Side-chain swaps in a minibinder against a sulfur transfer protein

The starting design is a 94-residue minibinder that lays its first and fourth helices against the strands and loops of its target, an Anoxybacillus sulfur transfer protein involved in thiamine biosynthesis. All structures and effects described here are computed, not measured.

Target sequence: MRCIINGEMIDLPAHIRTVAQLLHHFHIHEKIAIVEINMEIIPKAHYGHKQIADGDRIEIVHFVGGG

Starting binder: PLSEPERFLEIAKRKFREVMRAQGGDLDEIPDELSRGLFGRLREIVRENRDDLEGAMEKVRREMRRVAEEKLKSPDAKAALQMVYRSAVREIRQ

Predicted starting complex, target first:
């Protein structure tokens, strides 16, 4: 599966199917991440079942600066 | 009619509501008083920079970042403001 993630073309392993799995793949905790797919903000409650499709445009924001 | 920077701010306000709704109660750290103060200052920025969309957006980015770093404690509240800005920039540029 290939998606555009934060502006970059990324090939994902076939087992990555949900937003939660995508975040785990990047070692990002669901609690601290805001995800947008194709200009739609995804509710955190949906991360476990929201599916990712080939060609999706995904923005992931998690705060990394000082806290 | 709105200037382009004012239209950008209206998009940002809508994205803010979408982010707050999507996160449920997890973002209750962002009280109404804080958001009203923020968007009041952003309104002044866009009105002062009516003819300079890119300059207005950069000043808006700086002010939103300042609020996130100075007034918010949780990483997800800070990320929410960052997403609002990034999503609004992407929308005004499409």

On binder helix 4, Ala79 and Met83 cover a hydrophobic patch around target Ile34 and Val61, while Arg86, Ser87 and Arg90 face the target's acidic Glu36 and Glu59. On helix 1, Lys15 also pairs with target Glu36, and Val19 and Ala22 rest against target Ile41. Each mutant is made from the incumbent, the best design so far, and compared with it.

What does D26E do, given that Asp26, in a binder loop, only grazes target Lys44? The swap is predicted to be neutral, and the incumbent stays. Glu26 finds no steady partner, and binder Lys15 loses its salt bridge to target Glu36. The original loop contact probably contributes little.

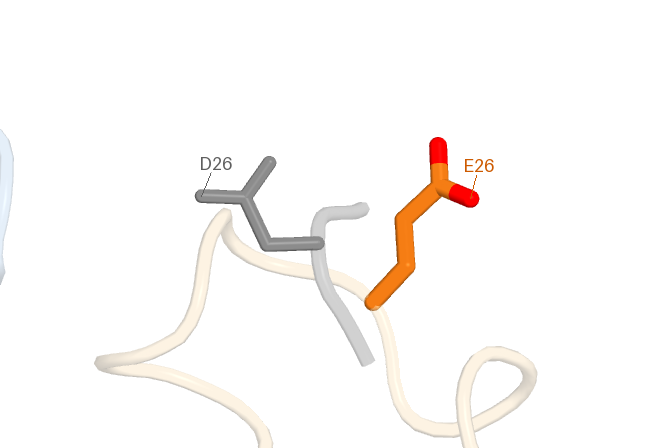
D26E, with the old binder laid onto the new pose, the old side chain gray and the new orange; target residues, blue in close-ups, are too distant to be drawn here. The close-ups each come from a single predicted structure, whose polar contacts are dashed; the discussion ignores those that don't recur across predictions.

Binder Glu18, on helix 1, brushes target Ile41. How does E18A fare? Predicted affinity falls, and the swap is dropped. Ala18 packs against Ile41, but the pose shifts: binder Val19 and Ala22 leave Ile41, while Gln23 and Asp76 reach target Phe63. The new contacts apparently fail to repay the lost helix 1 packing.

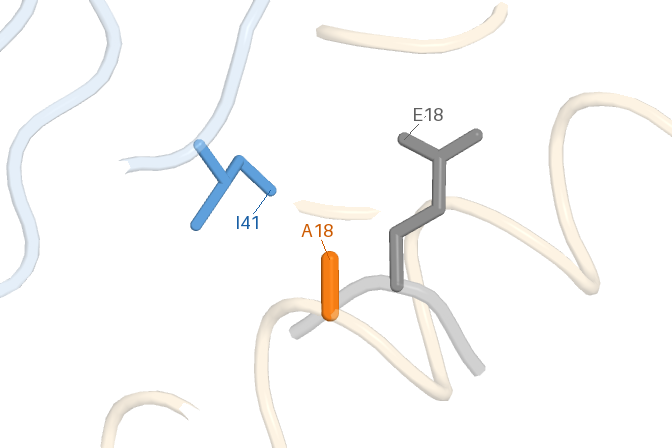
E18A beside target Ile41.

What if the same glutamate, at the edge of target Ile41, becomes aromatic through E18Y? The predicted effect is strongly negative. The mutant has no reliable pose, so its contacts cannot explain the result. Since both a smaller and a larger residue do worse, glutamate's charge or flexibility may matter more than size alone.

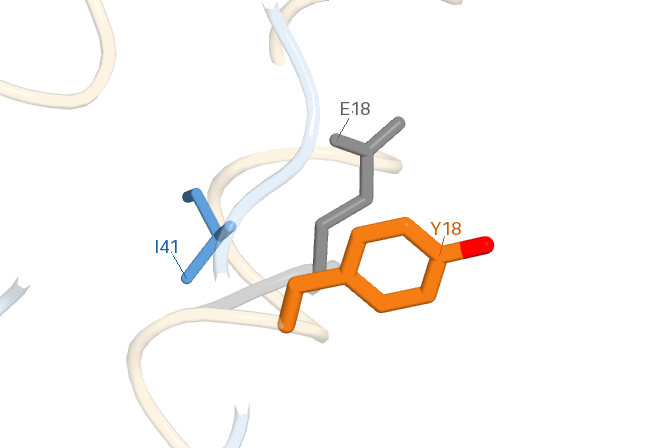
E18Y with target Ile41.

Binder Arg86, on helix 4, forms a salt bridge with target Glu59 and leans on Val61. What follows from R86K? Predicted affinity is about unchanged, and arginine stays. Lys86 loses the bridge and only skims Val61. That bridge may be dispensable because binder Arg90 also pairs with Glu59.

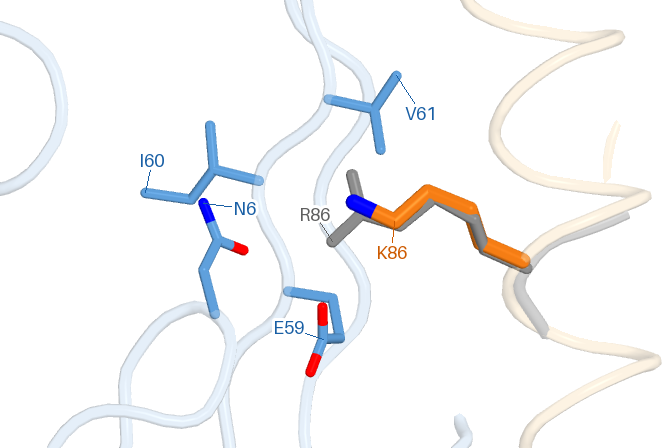
R86K among target Asn6, Glu59, Ile60 and Val61.

How does P75L affect the start of binder helix 4, where Pro75 rests against target Ile32? It is predicted to be beneficial, and the mutant becomes the incumbent. Leu75 keeps Ile32 and adds target Phe63, which binder Arg65 now touches too. The longer hydrocarbon side chain probably buries more of these hydrophobic loop residues.

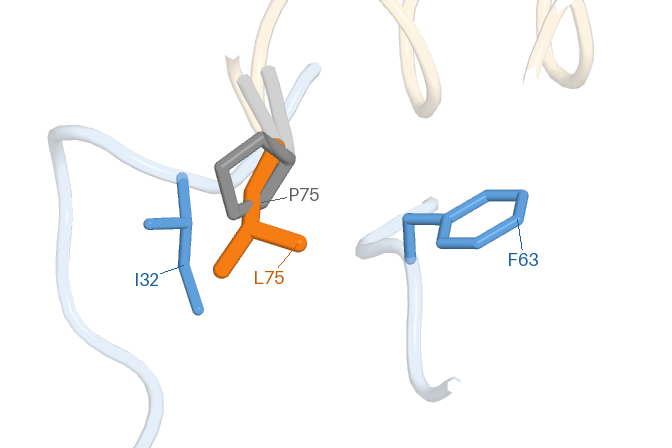
P75L with target Ile32 and Phe63.

Next along helix 4, binder Asp76 makes a salt bridge with target Lys44. What is the effect of D76L? Predicted affinity rises, and the swap is carried forward. Leu76 settles against target Ile32 and Ile34. Binder Ala22 and Gln23 give up some packing, while Ala22 regains a backbone hydrogen bond to Lys44 seen in the starting design. Covering the isoleucines is plausibly worth more than a charge pair that competes with water.

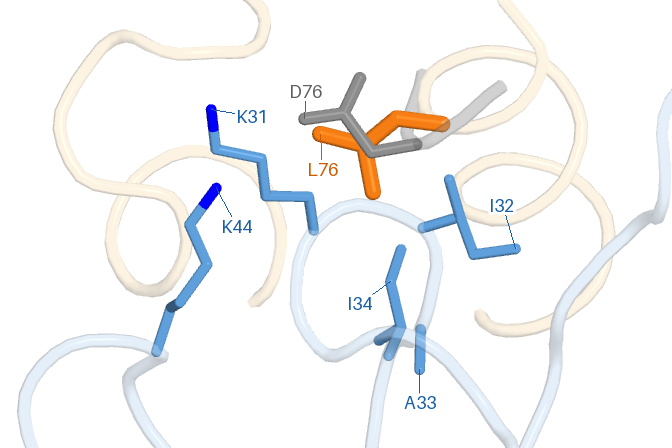
D76L among target Lys31, Ile32, Ala33, Ile34 and Lys44.

Binder Gln23, on helix 1, now makes only glancing contact with target Ile34, Lys44 and Tyr47. What does Q23T bring? The predicted effect is negative, so glutamine remains. Thr23 packs against Lys44 and binder Ala79 gains target His62, but binder Gln82 loses target Phe63. Threonine branches close to the backbone and suits helices poorly, which may disturb how this one sits.

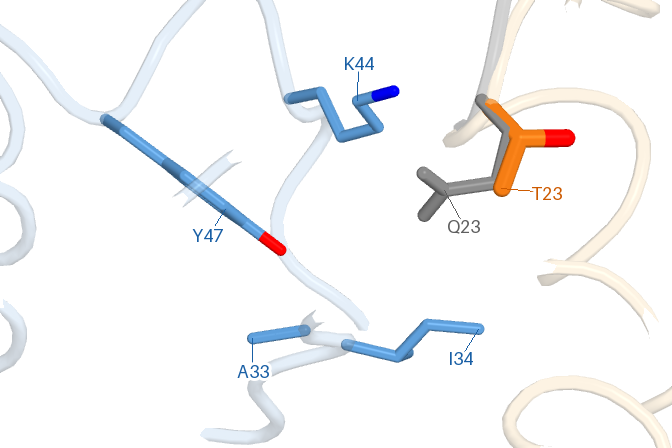
Q23T near target Ala33, Ile34, Lys44 and Tyr47.

Binder Pro31 lies in a loop without steady target contact, while Gln82 on helix 4 touches target Val61 and Phe63. How does P31T/Q82A compare? The predicted effect is positive, and both swaps enter the incumbent. Thr31 has no steady partner either, and Ala82 keeps only Phe63. Alanine may help by favoring the helix and removing a polar group from a hydrophobic surface, but neither swap is tested alone, so the credit cannot be assigned.

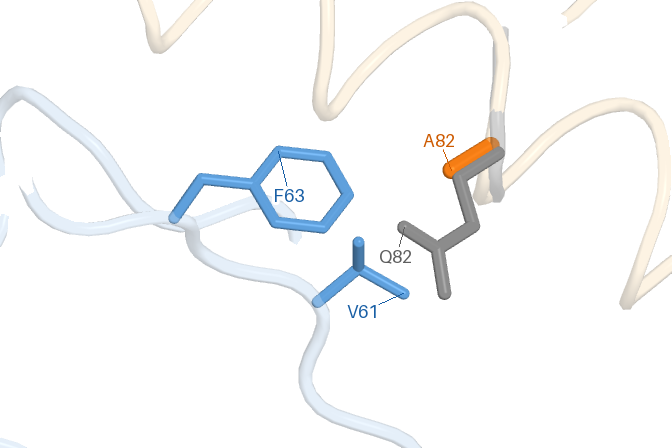
Q82A with target Val61 and Phe63.

Binder Ala22 touches target Pro43 and shares a backbone hydrogen bond with Lys44, and binder Leu75 now lies against target Phe63 and Val64. What happens with A22V/L75I? Predicted affinity falls sharply, and neither swap is kept. Val22 contacts target Ile41 and Pro43 but loses the hydrogen bond, while Ile75 trades Val64 for Ile32. New helix 1 contacts with target Ile41 and Ile42 do not compensate. Valine may hold the backbones apart, although either branched residue could be responsible.

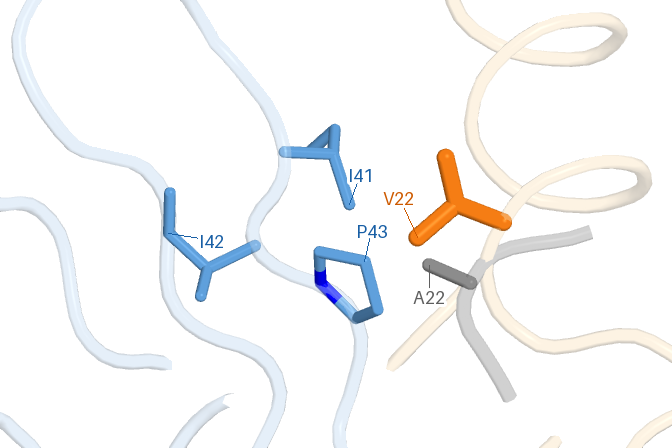
A22V beside target Ile41, Ile42 and Pro43.

Does Q94R matter at the binder's C terminus, where Gln94 just reaches target Met39? It is predicted to be neutral and is not adopted. Arg94 makes the same faint contact, so the added charge probably remains in solvent.

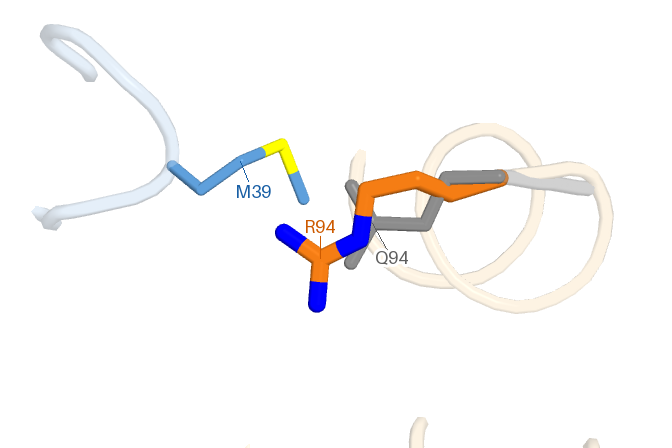
Q94R near target Met39.

Binder Met83 reaches from helix 4 to target Ile34, Val35, Glu36, Ile41, Glu59 and Val61. What does a ring do there, in M83F? The swap is predicted to be strongly deleterious. Phe83 loses Val35 and Glu59, and binder Val19, Ala22 and Leu75 also lose packing. The rigid ring probably cannot follow the surface as methionine does, and so props the neighboring contacts open.

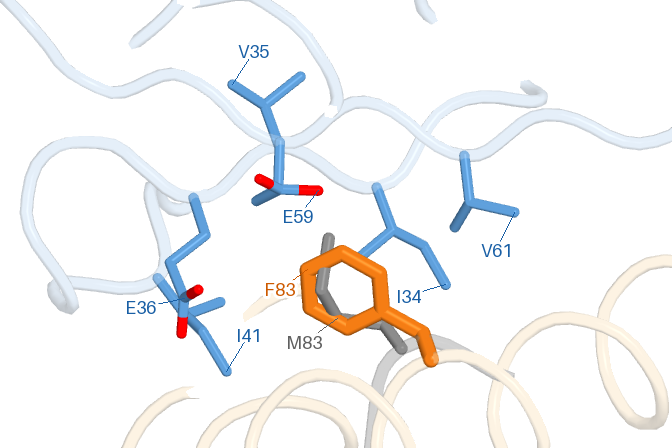
M83F among target Ile34, Val35, Glu36, Ile41, Glu59 and Val61.

One helical turn away, binder Ala79 sits against target Ile34, Val61 and Phe63. What comes of A79G? Predicted affinity drops steeply, and alanine stays. Gly79 scarcely reaches any of those partners. Removing the methyl group likely leaves a hollow in the hydrophobic interface, and glycine may also loosen the helix.

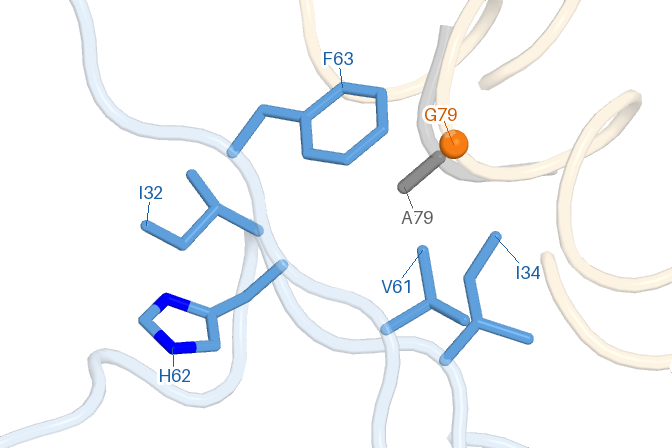
A79G with target Ile32, Ile34, Val61, His62 and Phe63.

How does M83L fare, replacing the binder methionine that spans the target's strands from Ile34 to Val61 with a residue of similar size? The predicted effect is large and negative. Leu83 retains target Ile34, Ile41 and Val61 but misses Val35, Glu36 and Glu59. Taken with the phenylalanine mutant, this suggests that the site needs methionine's unbranched reach as well as its hydrophobicity.

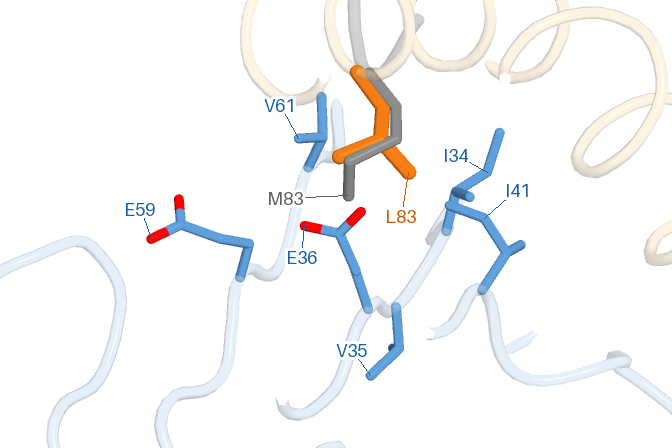
M83L among target Ile34, Val35, Glu36, Ile41, Glu59 and Val61.

In the incumbent, binder Glu18 rests on target Ile41, and binder Gln94 grazes target Met39. What does E18I/Q94M do? Predicted affinity falls a long way, and no dependable pose emerges from which to read contacts. The swaps are not separated, but suspicion falls on E18I, since the other replacements of Glu18 also do worse and position 94 tolerates arginine.

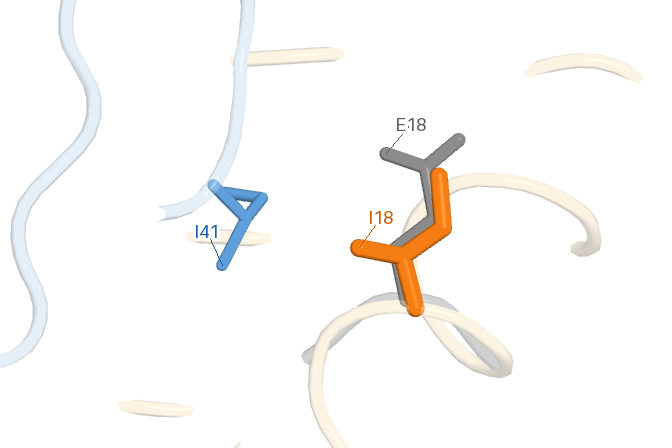
E18I beside target Ile41, with the mutant laid onto the earlier design's pose.

Binder Ala22 meets target Pro43 and the Lys44 backbone, while binder Ala82 meets target Phe63. What if both grow, in A22M/A82Y? The pair is predicted to be highly deleterious. Met22 touches target Ile41 and Pro43 but lacks the backbone hydrogen bond, Tyr82 gains no partner beyond Phe63, and binder Leu75 moves from target Val64 to Ile32. Losing the same bond as with valine suggests crowding at position 22, though the tyrosine may share the blame.

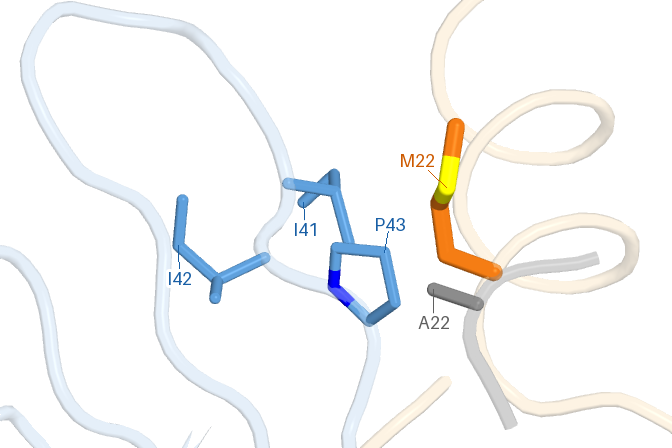
A22M beside target Ile41, Ile42 and Pro43.

Binder Leu75 covers target Phe63 and Val64, and Leu76 covers target Ile32 and Ile34. What is the result of L75H/L76M? The predicted effect is strongly negative, and both leucines stay. His75 keeps Phe63 and hydrogen-bonds to the backbone of target Gly65, but loses Val64. Met76 keeps its partners and adds target Lys31, while binder Ala82 leaves Phe63. A polar ring may be a poor substitute for leucine on this loop, but its effect cannot be separated from the methionine's.

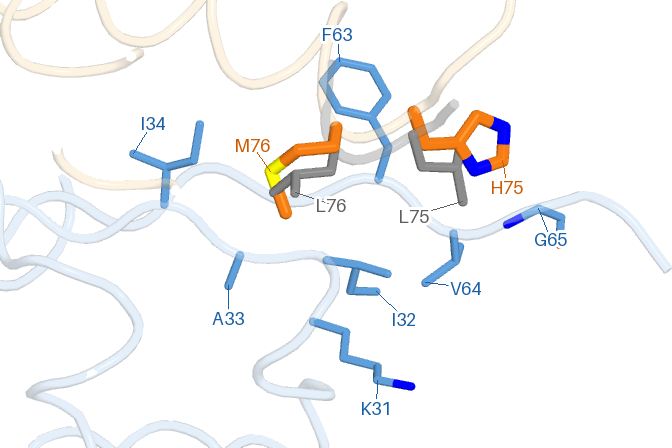
L75H/L76M with target Lys31, Ile32, Ile34, Phe63, Val64 and Gly65.

What about L9M, at a binder helix 1 position with no lasting target contact? Predicted affinity holds about level, and the incumbent stands. Met9 likewise has no steady partner, and a like-for-like hydrophobic swap off the interface probably changes little.

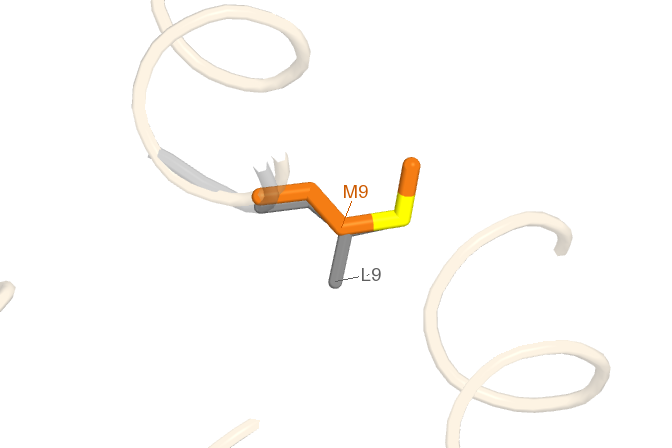
L9M, with no target residue near enough to be drawn.

Binder Leu76 lies on target Ile32 and Ile34, and binder Ala79 on target Ile34, Val61 and Phe63. How does L76E/A79I turn out? It is predicted to be deleterious and is set aside. Glu76 touches only target Lys31, while Ile79 adds target Ile32 and His62. Binder Gln23 gains a hydrogen bond to target Lys44, but binder Leu75, Lys78 and Ala82 lose contacts on the target's Phe63 and Val64 loop. Glutamate probably suits the isoleucines poorly, and the larger residue at 79 may push its neighbors away; either could explain the loss.

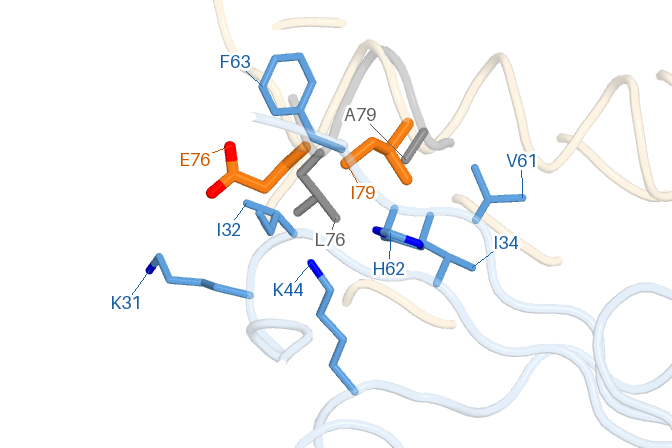
L76E/A79I among target Lys31, Ile32, Ile34, Lys44, Val61, His62 and Phe63.

Binder Glu91, late in helix 4, rests against target Met39. What does shortening it through E91D do? The swap is predicted to be neutral, so glutamate stays. Asp91 still touches Met39, binder Arg90 loses that contact, and helix 1 gains contacts with target Ile41. These changes may roughly offset each other.

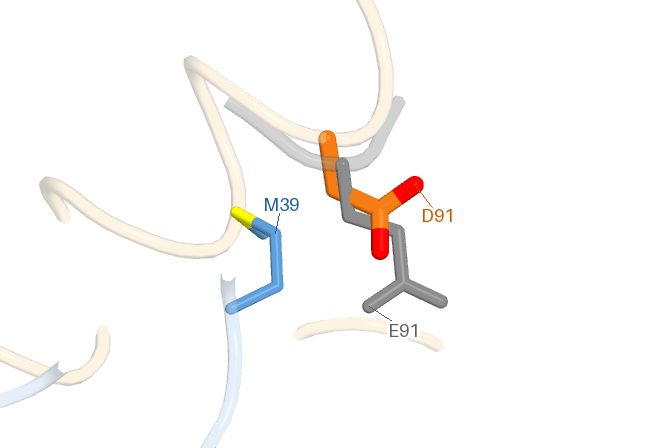
E91D beside target Met39.

The best design overall carries P31T/P75L/D76L/Q82A. Its predicted affinity is far above that of the start, and its interface is modelled with confidence.

Final binder: PLSEPERFLEIAKRKFREVMRAQGGDLDEITDELSRGLFGRLREIVRENRDDLEGAMEKVRREMRRVAEEKLKSLLAKAALAMVYRSAVREIRQ

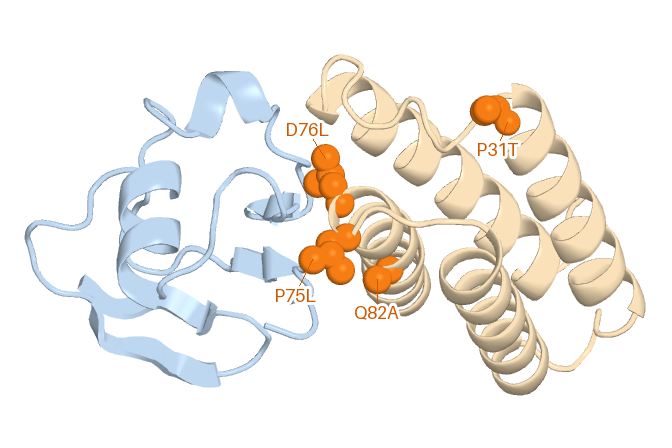
The whole final complex, with the target pale blue, the binder pale orange and the side chains that differ from the start as orange spheres.

The predictions favor a binder whose helix 4 fits closely over the hydrophobic surface formed by target Ile32, Ile34, Val61, Phe63 and Val64. At the center, that means flexible methionine at binder position 83 and alanine at 79. Leucines at 75 and 76 extend the cover onto the target's loops, even at the price of a salt bridge. Alanine fits at 82, though its benefit is seen only together with Thr31.

Around this core, the favored design keeps binder Lys15, Ser87 and Arg90 facing the acidic patch of target Glu36 and Glu59, with either arginine or lysine at 86. On helix 1 it keeps Glu18 and Val19 against target Ile41, glutamine at 23, and a small residue at 22, which appears to let the backbones hydrogen-bond. The single swaps tried at binder positions 9, 26, 91 and 94 make little predicted difference.

The predictions argue against phenylalanine or leucine at 83, glycine at 79, threonine at 23 and nonpolar or aromatic replacements for Glu18. Less certainly, because the evidence comes from paired swaps, they also disfavor extra bulk at 22, 79 or 82 and polar residues at 75 or 76. Added hydrophobic surface is expected to help where it reaches uncovered target side chains without displacing the central packing.